Sequence changes in a minibinder against a DUF5701 family protein

The target was a DUF5701 family protein from the Terrabacteria group.

Target sequence: MAPYRPIEQVVLPRPDAYLLLDVDRGEEFRGVRPEEALPTVLGRGRSPLTIEEGVAVVTHTPELLEKNRCFMLSGSRRGDRRVPAMWISERAPKLGWCWDGNPHDWLGVASAGSRRG

Starting binder: VALEFPSKSARRALREARRAIEEEGARNAAVVIRDEDPEDDEGWRSVAHLNDDGRLRRVRFRLEQ

This is the structural model for those sequences.
Amino acid sequence: MAPYRPIEQVVLPRPDAYLLLDVDRGEEFRGVRPEEALPTVLGRGRSPLTIEEGVAVVTHTPELLEKNRCFMLSGSRRGDRRVPAMWISERAPKLGWCWDGNPHDWLGVASAGSRRG
Amino acid sequence: VALEFPSKSARRALREARRAIEEEGARNAAVVIRDEDPEDDEGWRSVAHLNDDGRLRRVRFRLEQ
Repeated sequence: MAPYRPIEQVVLPRPDAYLLLDVDRGEEFRGVRPEEALPTVLGRGRSPLTIEEGVAVVTHTPELLEKNRCFMLSGSRRGDRRVPAMWISERAPKLGWCWDGNPHDWLGVASAGSRRG
Repeated sequence: VALEFPSKSARRALREARRAIEEEGARNAAVVIRDEDPEDDEGWRSVAHLNDDGRLRRVRFRLEQ
């Protein structure tokens, strides 16, 4: 029962506080299986968000998380097929997960252009 | 939710985020705090982040589907 950790392809800055730049919620990946979307994100030179990064982004820019405009946080995994996601339920942000083989037409795949630390 | 005062590195990062947007053309920026707590015994995860007002918060989430 491993905790969620950054995936191998995510390289985090060394400092305990760093910048995440050029964040996009990846609406083009709505309806695409998370497992199929991740290679495309990486192939564009972008990096998927970790759980911690998703929480930070929603705090800084709450409008990025809207009902029906939510996103996966494919940068954190626990060694199984679960992919973290943030959405809105009961008028509040929620942190949960979805199967990497299941497409959802209301979940994008969040990514960033760079990290600066 | 408990409010804490941000560290020196967190305050610096917040200033740099503003600079990146206003002066360097970044579309957006967020300050991320690497304060990782493993999931506890009931699936709760504690995540630290920096509010818009510059204060550090720790929020607990339970993973749901």

All structures were computed, and each mutation's effect on binding was inferred from the modelled interface rather than measured.

The first candidate carried L63Y, in a binder loop where leucine packed against the target's Tyr4, Leu95 and Gly96. It was predicted to bind much more tightly and became the parent sequence. The tyrosine kept the Tyr4 and Leu95 contacts, while binder Asp40 came to rest against target Pro3. A broad aromatic ring probably covered this largely nonpolar patch better than leucine had.

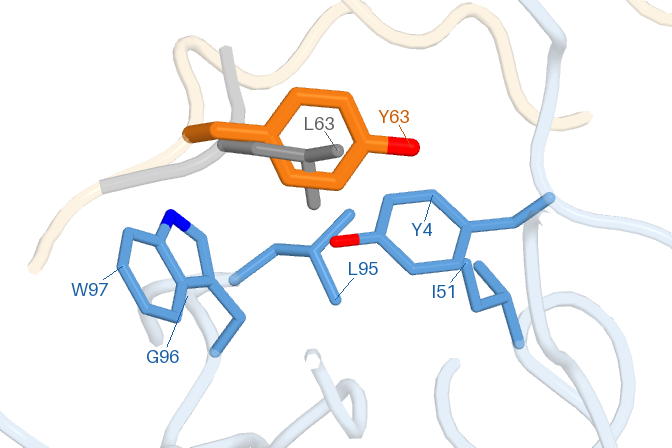
L63Y near target Tyr4, Ile51, Leu95, Gly96 and Trp97, with the old side chain gray, the new one orange and target residues blue. Only one of the repeated predictions is pictured each time, with dashes for its possible hydrogen bonds; the text counts only contacts that most of the models share.

H49S changed a histidine in the binder's second strand that lay against target Val55 and Thr59 and hydrogen-bonded to the latter. This candidate was a far poorer predicted binder and was dropped. Serine touched target Ala56 and Thr59 but lost both the Val55 contact and the hydrogen bond, suggesting that it was too small to cover this face of the target helix.

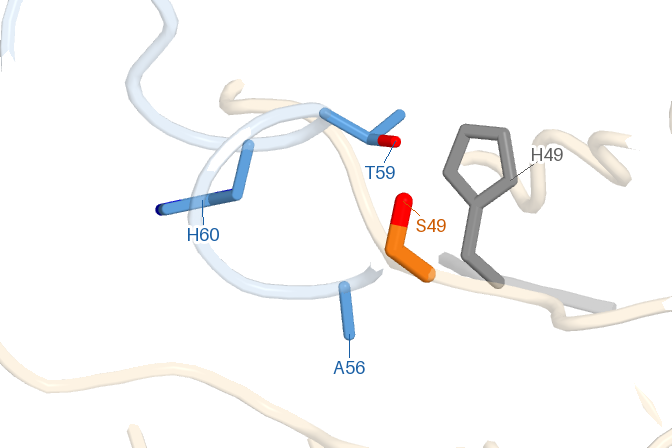
H49S beside target Ala56, Thr59 and His60, with the old binder laid onto the new pose.

A17S altered an alanine in the binder's helix that only grazed target Leu19. The mutation was predicted to diminish binding and was not kept. Serine made the same marginal contact, so the local picture explained little. Its weaker preference for helices may have mattered, and the distant contact of binder Asp40 with target Pro3 disappeared.

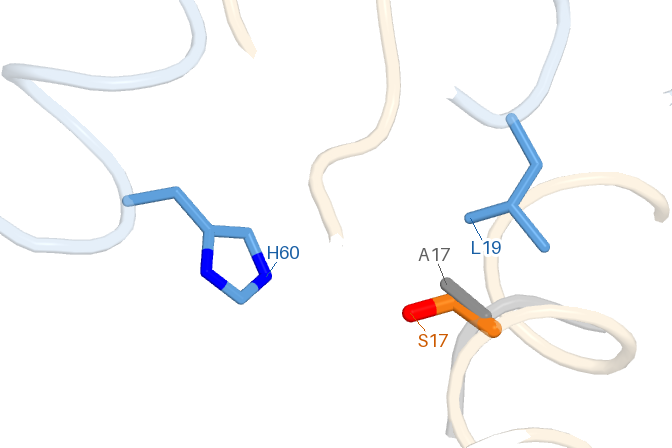
A17S with target Leu19 and His60.

The next candidate combined V32R and V59W. Val32, in the binder's first strand, paired its backbone with target Tyr18 and packed against Tyr18, Leu20, Glu52 and Glu53; Val59, in the third strand, barely reached target Val55. The pair was predicted to bind much worse and was rejected. The model could not place this binder with confidence. A long, charged arginine might not have fitted the snug valine site, or tryptophan might have crowded the sheet, but neither was tested alone.

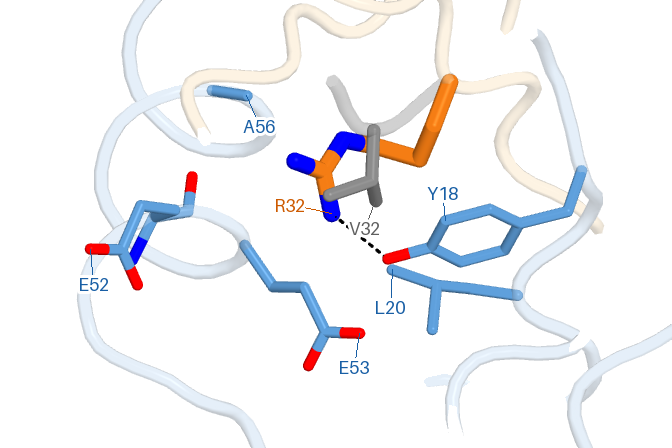
V32R among target Tyr18, Leu20, Glu52, Glu53 and Ala56.

E36L replaced a binder loop glutamate whose backbone hydrogen-bonded to target Arg5. Binding was predicted to be much weaker, and the parent sequence stood. Leucine found no stable partner, and binder Arg34 lost its hydrogen bond to the backbone of target Pro13. A hydrophobic residue in this acidic loop may have changed the loop's shape and disturbed its neighbours.

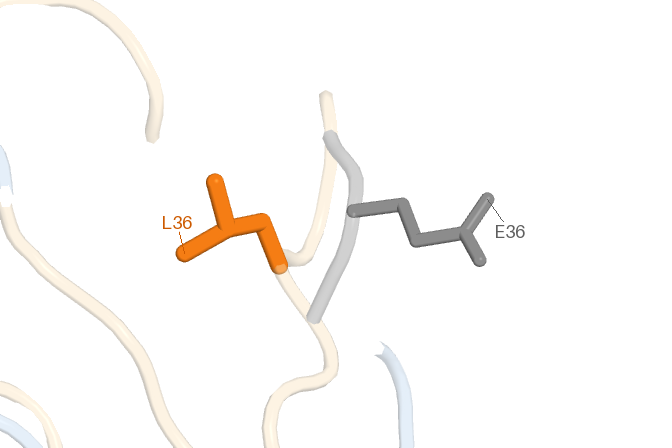
E36L, with the old binder laid onto the new pose and no target residue near enough to be drawn.

S7D changed a serine in the binder's helix that hydrogen-bonded to target Asp16. The candidate was predicted to bind about as well as the parent sequence and was not adopted. Aspartate made no lasting contact, as might be expected near another acid, and binder Ser9 also let go of Asp16. Binder Arg27, however, gained salt bridges to target Asp22 and Asp24, which may have offset the losses.

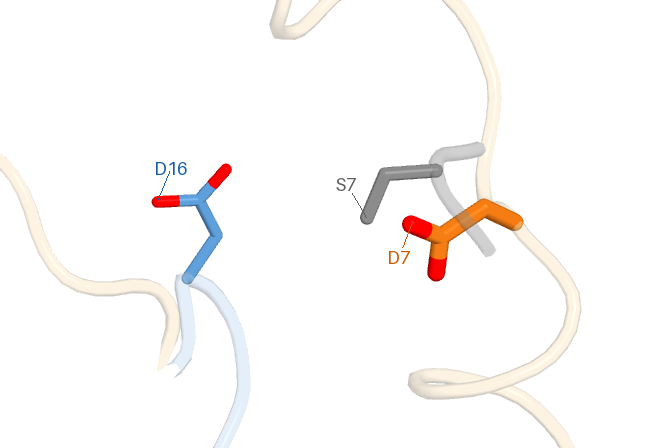
S7D near target Asp16.

I33T affected a residue of the binder's first strand that brushed target Asp16, Ala17 and Glu52. It was predicted to bind worse and was set aside. Threonine still skimmed Asp16 and Ala17, but contacts from binder Ser7 and Ala13 to the target's Asp16 to Tyr18 stretch were lost. Isoleucine may therefore have helped hold the binder's helix in position.

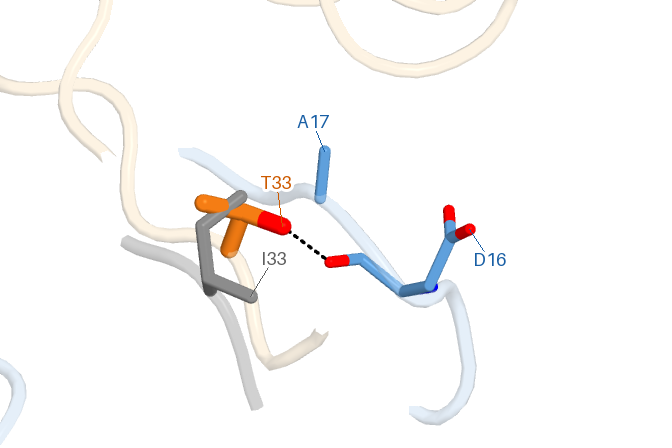
I33T beside target Asp16 and Ala17.

R45G removed a side chain from the binder's second strand that formed a salt bridge with target Glu52, hydrogen-bonded to the backbone of Tyr4 and lay against Ile51 and Leu95. The mutation was predicted to diminish binding sharply and was discarded. No reliable pose emerged. Glycine could supply neither arginine's charge nor its long aliphatic stem, and it may also have loosened the strand.

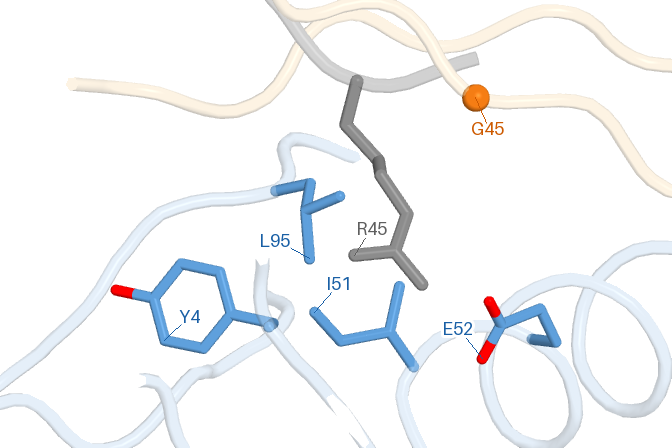
R45G with target Tyr4, Ile51, Glu52 and Leu95.

D52R reversed the charge of a binder loop residue that hydrogen-bonded to target His60. This candidate was predicted to bind better and became the parent sequence. Arginine packed against His60 instead, and binder Arg27 and Asn28 gained backbone hydrogen bonds to target Asp22, although other contacts were lost. The longer side chain may have covered the histidine better, with a charge better suited to nearby target Glu63.

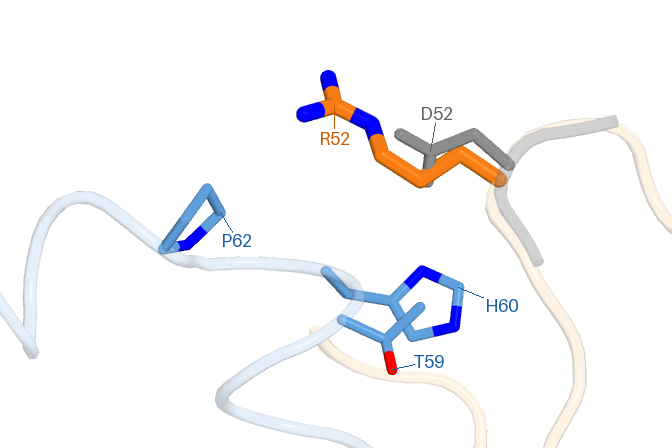
D52R near target Thr59, His60 and Pro62.

A13L and N51T were introduced together. Ala13, in the binder's helix, rested on target Tyr18, while Asn51, in its second strand, only skirted target Thr59 and His60. The pair was predicted to boost binding, and both mutations entered the parent sequence. Binder Leu13 and Phe5 now packed on target Ala17, and Thr51 remained peripheral. Elsewhere, binder Asp40 gained a hydrogen bond to the backbone of target Tyr4. Added nonpolar packing and threonine's preference for strands were both plausible causes, and the credit could not be divided.

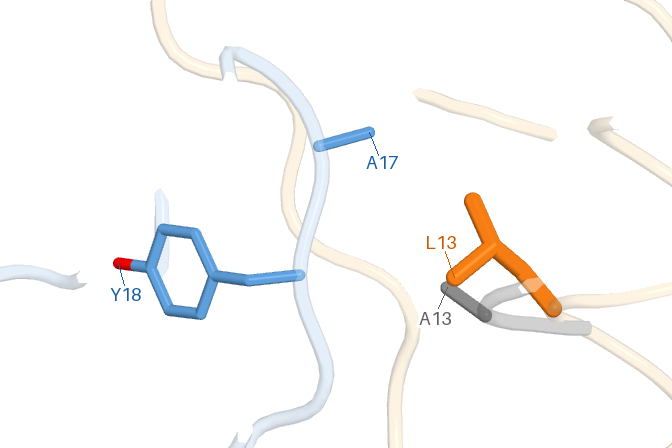
A13L with target Ala17 and Tyr18.

H49A returned to the binder histidine that packed on target Val55 and hydrogen-bonded to Thr59. The candidate was a poorer predicted binder and was not retained. Alanine touched only Thr59. Like serine, it failed to reach Val55, strengthening the inference that this position needed a larger side chain.

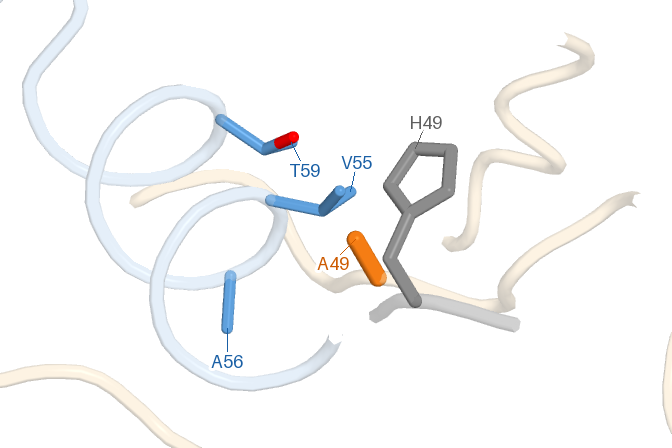
H49A beside target Val55, Ala56 and Thr59.

Another candidate paired F61Y with E64Q. Phe61, in the binder's third strand, packed against target Val55, Lys94 and Leu95. Glu64, in its tail, touched target Trp87 and Lys94, hydrogen-bonded to Trp87, and made backbone bonds to Leu95 and Trp97. Predicted binding was essentially unchanged, so the parent sequence stayed. Both new residues lost contact with Lys94, and glutamine gave up the Trp87 hydrogen bond. The backbone pairing and the ring's packing on Val55 and Leu95 survived, and probably mattered more.

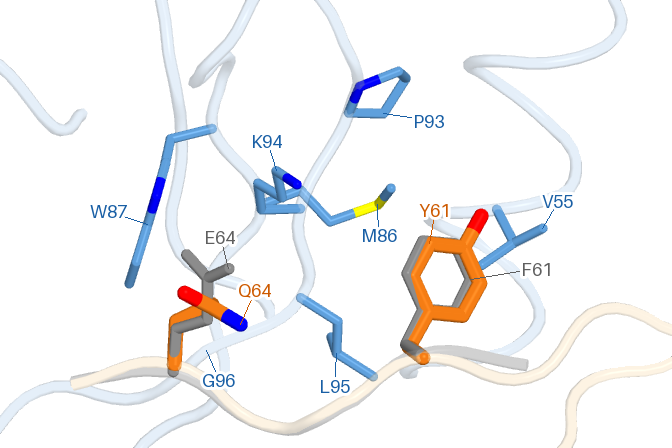
F61Y and E64Q among target Val55, Trp87, Lys94 and Leu95.

I33T was then combined with Q65H. Binder Ile33 still lightly touched target Asp16, Ala17 and Glu52, and the terminal Gln65 packed on target Trp97. This candidate was predicted to bind far more weakly and was dropped. Thr33 remained marginal, His65 barely met target Arg78 and Trp97, and binder Asp40 lost its hold on target Pro3 and Tyr4. I33T had been unfavorable alone in an earlier parent sequence and likely contributed again; the histidine's share was uncertain.

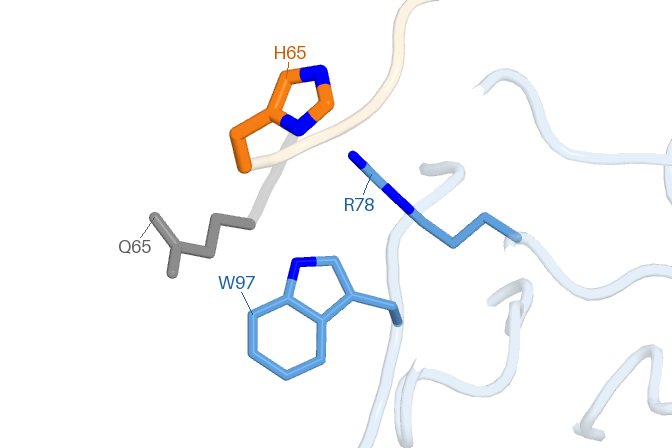
Q65H near target Arg78 and Trp97, with the old binder laid onto the new pose.

F61Y was also tried by itself, adding a hydroxyl to the binder ring that met target Val55, Lys94 and Leu95. It was predicted to bind no better or worse and was not carried forward. Tyrosine kept Val55 and Leu95, suggesting that either ring could serve. Binder His49 lost its hydrogen bond to target Thr59 without evident cost, so the histidine's bulk may have counted for more than that bond.

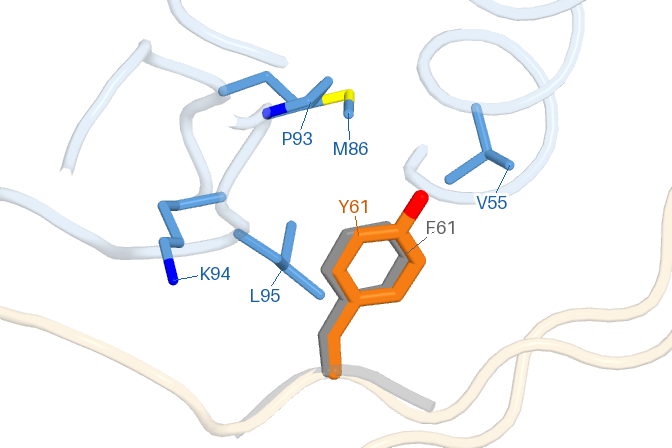
F61Y with target Val55, Met86, Pro93, Lys94 and Leu95.

D41T accompanied F61Y in the next candidate. Asp41, in a binder loop, had no consistent target partner, while Phe61 lay on target Val55, Lys94 and Leu95. The result was a comparable predicted binder, and neither mutation was kept. Thr41 likewise stayed clear of the target, and tyrosine preserved the ring's contacts. Position 41 appeared to contribute little directly.

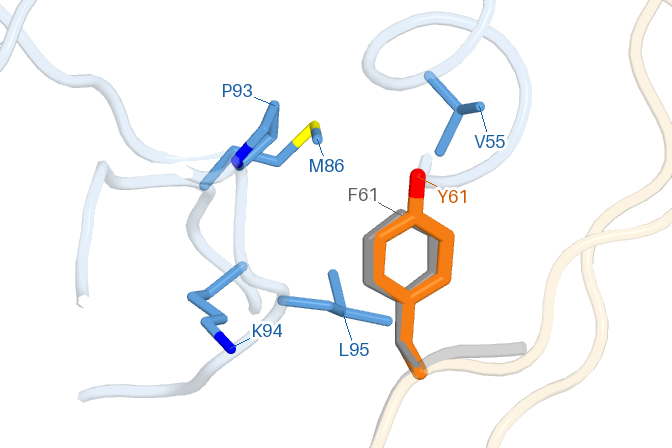
F61Y, from the candidate that also carried D41T, beside target Val55, Lys94 and Leu95.

D40E lengthened the binder loop residue that packed on target Pro3 and hydrogen-bonded to the backbone of Tyr4. It was predicted to leave binding about the same, and the parent sequence was retained. Glutamate reproduced both interactions, presumably because the loop could accommodate the extra length.

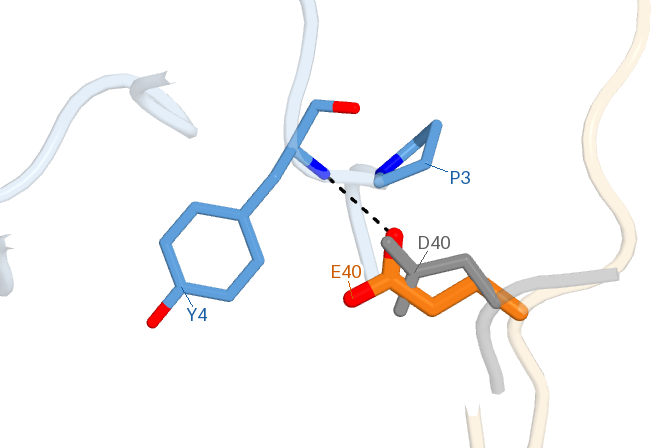
D40E beside target Pro3 and Tyr4.

The best design carried A13L, N51T, D52R and L63Y. It was predicted to bind much better than the starting binder, and its interface was modelled with confidence.

Final binder: VALEFPSKSARRLLREARRAIEEEGARNAAVVIRDEDPEDDEGWRSVAHLTRDGRLRRVRFRYEQ

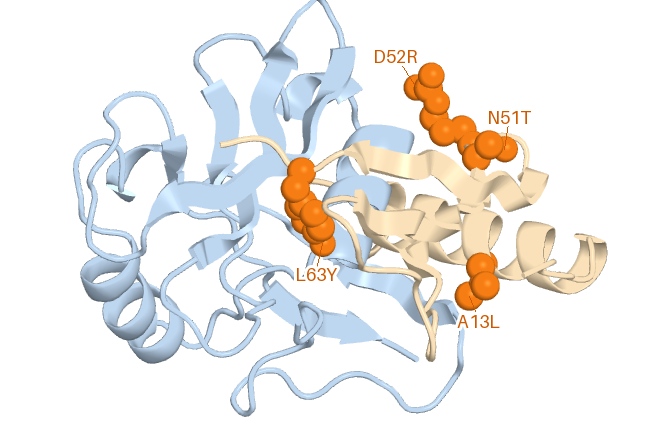
The final complex, with the target pale blue, the binder pale orange and side chains that differ from the start as orange spheres.

Overall, the predictions favored a binder that paired its backbone with the target at Asp16 to Asp22, through binder positions 28, 30, 32 and 34, and at Leu95 and Trp97, through position 64. They favored tyrosine at binder position 63 against target Tyr4 and Leu95, either phenylalanine or tyrosine at 61, and histidine over small residues at 49 against target Val55. Arginine was preferred at 45, by target Glu52, and at 52, on target His60, while either acid served at 40. Leucine at 13 and threonine at 51 were favored as a pair.

The changes to avoid, by the same predictions, were shrinking binder positions 45 or 49, placing small polar residues at 17 or 33, putting leucine at 36, and combining arginine at 32 with tryptophan at 59. Light contact with the target did not make a position safe to change, probably because such residues helped hold the binder's contact surface in shape.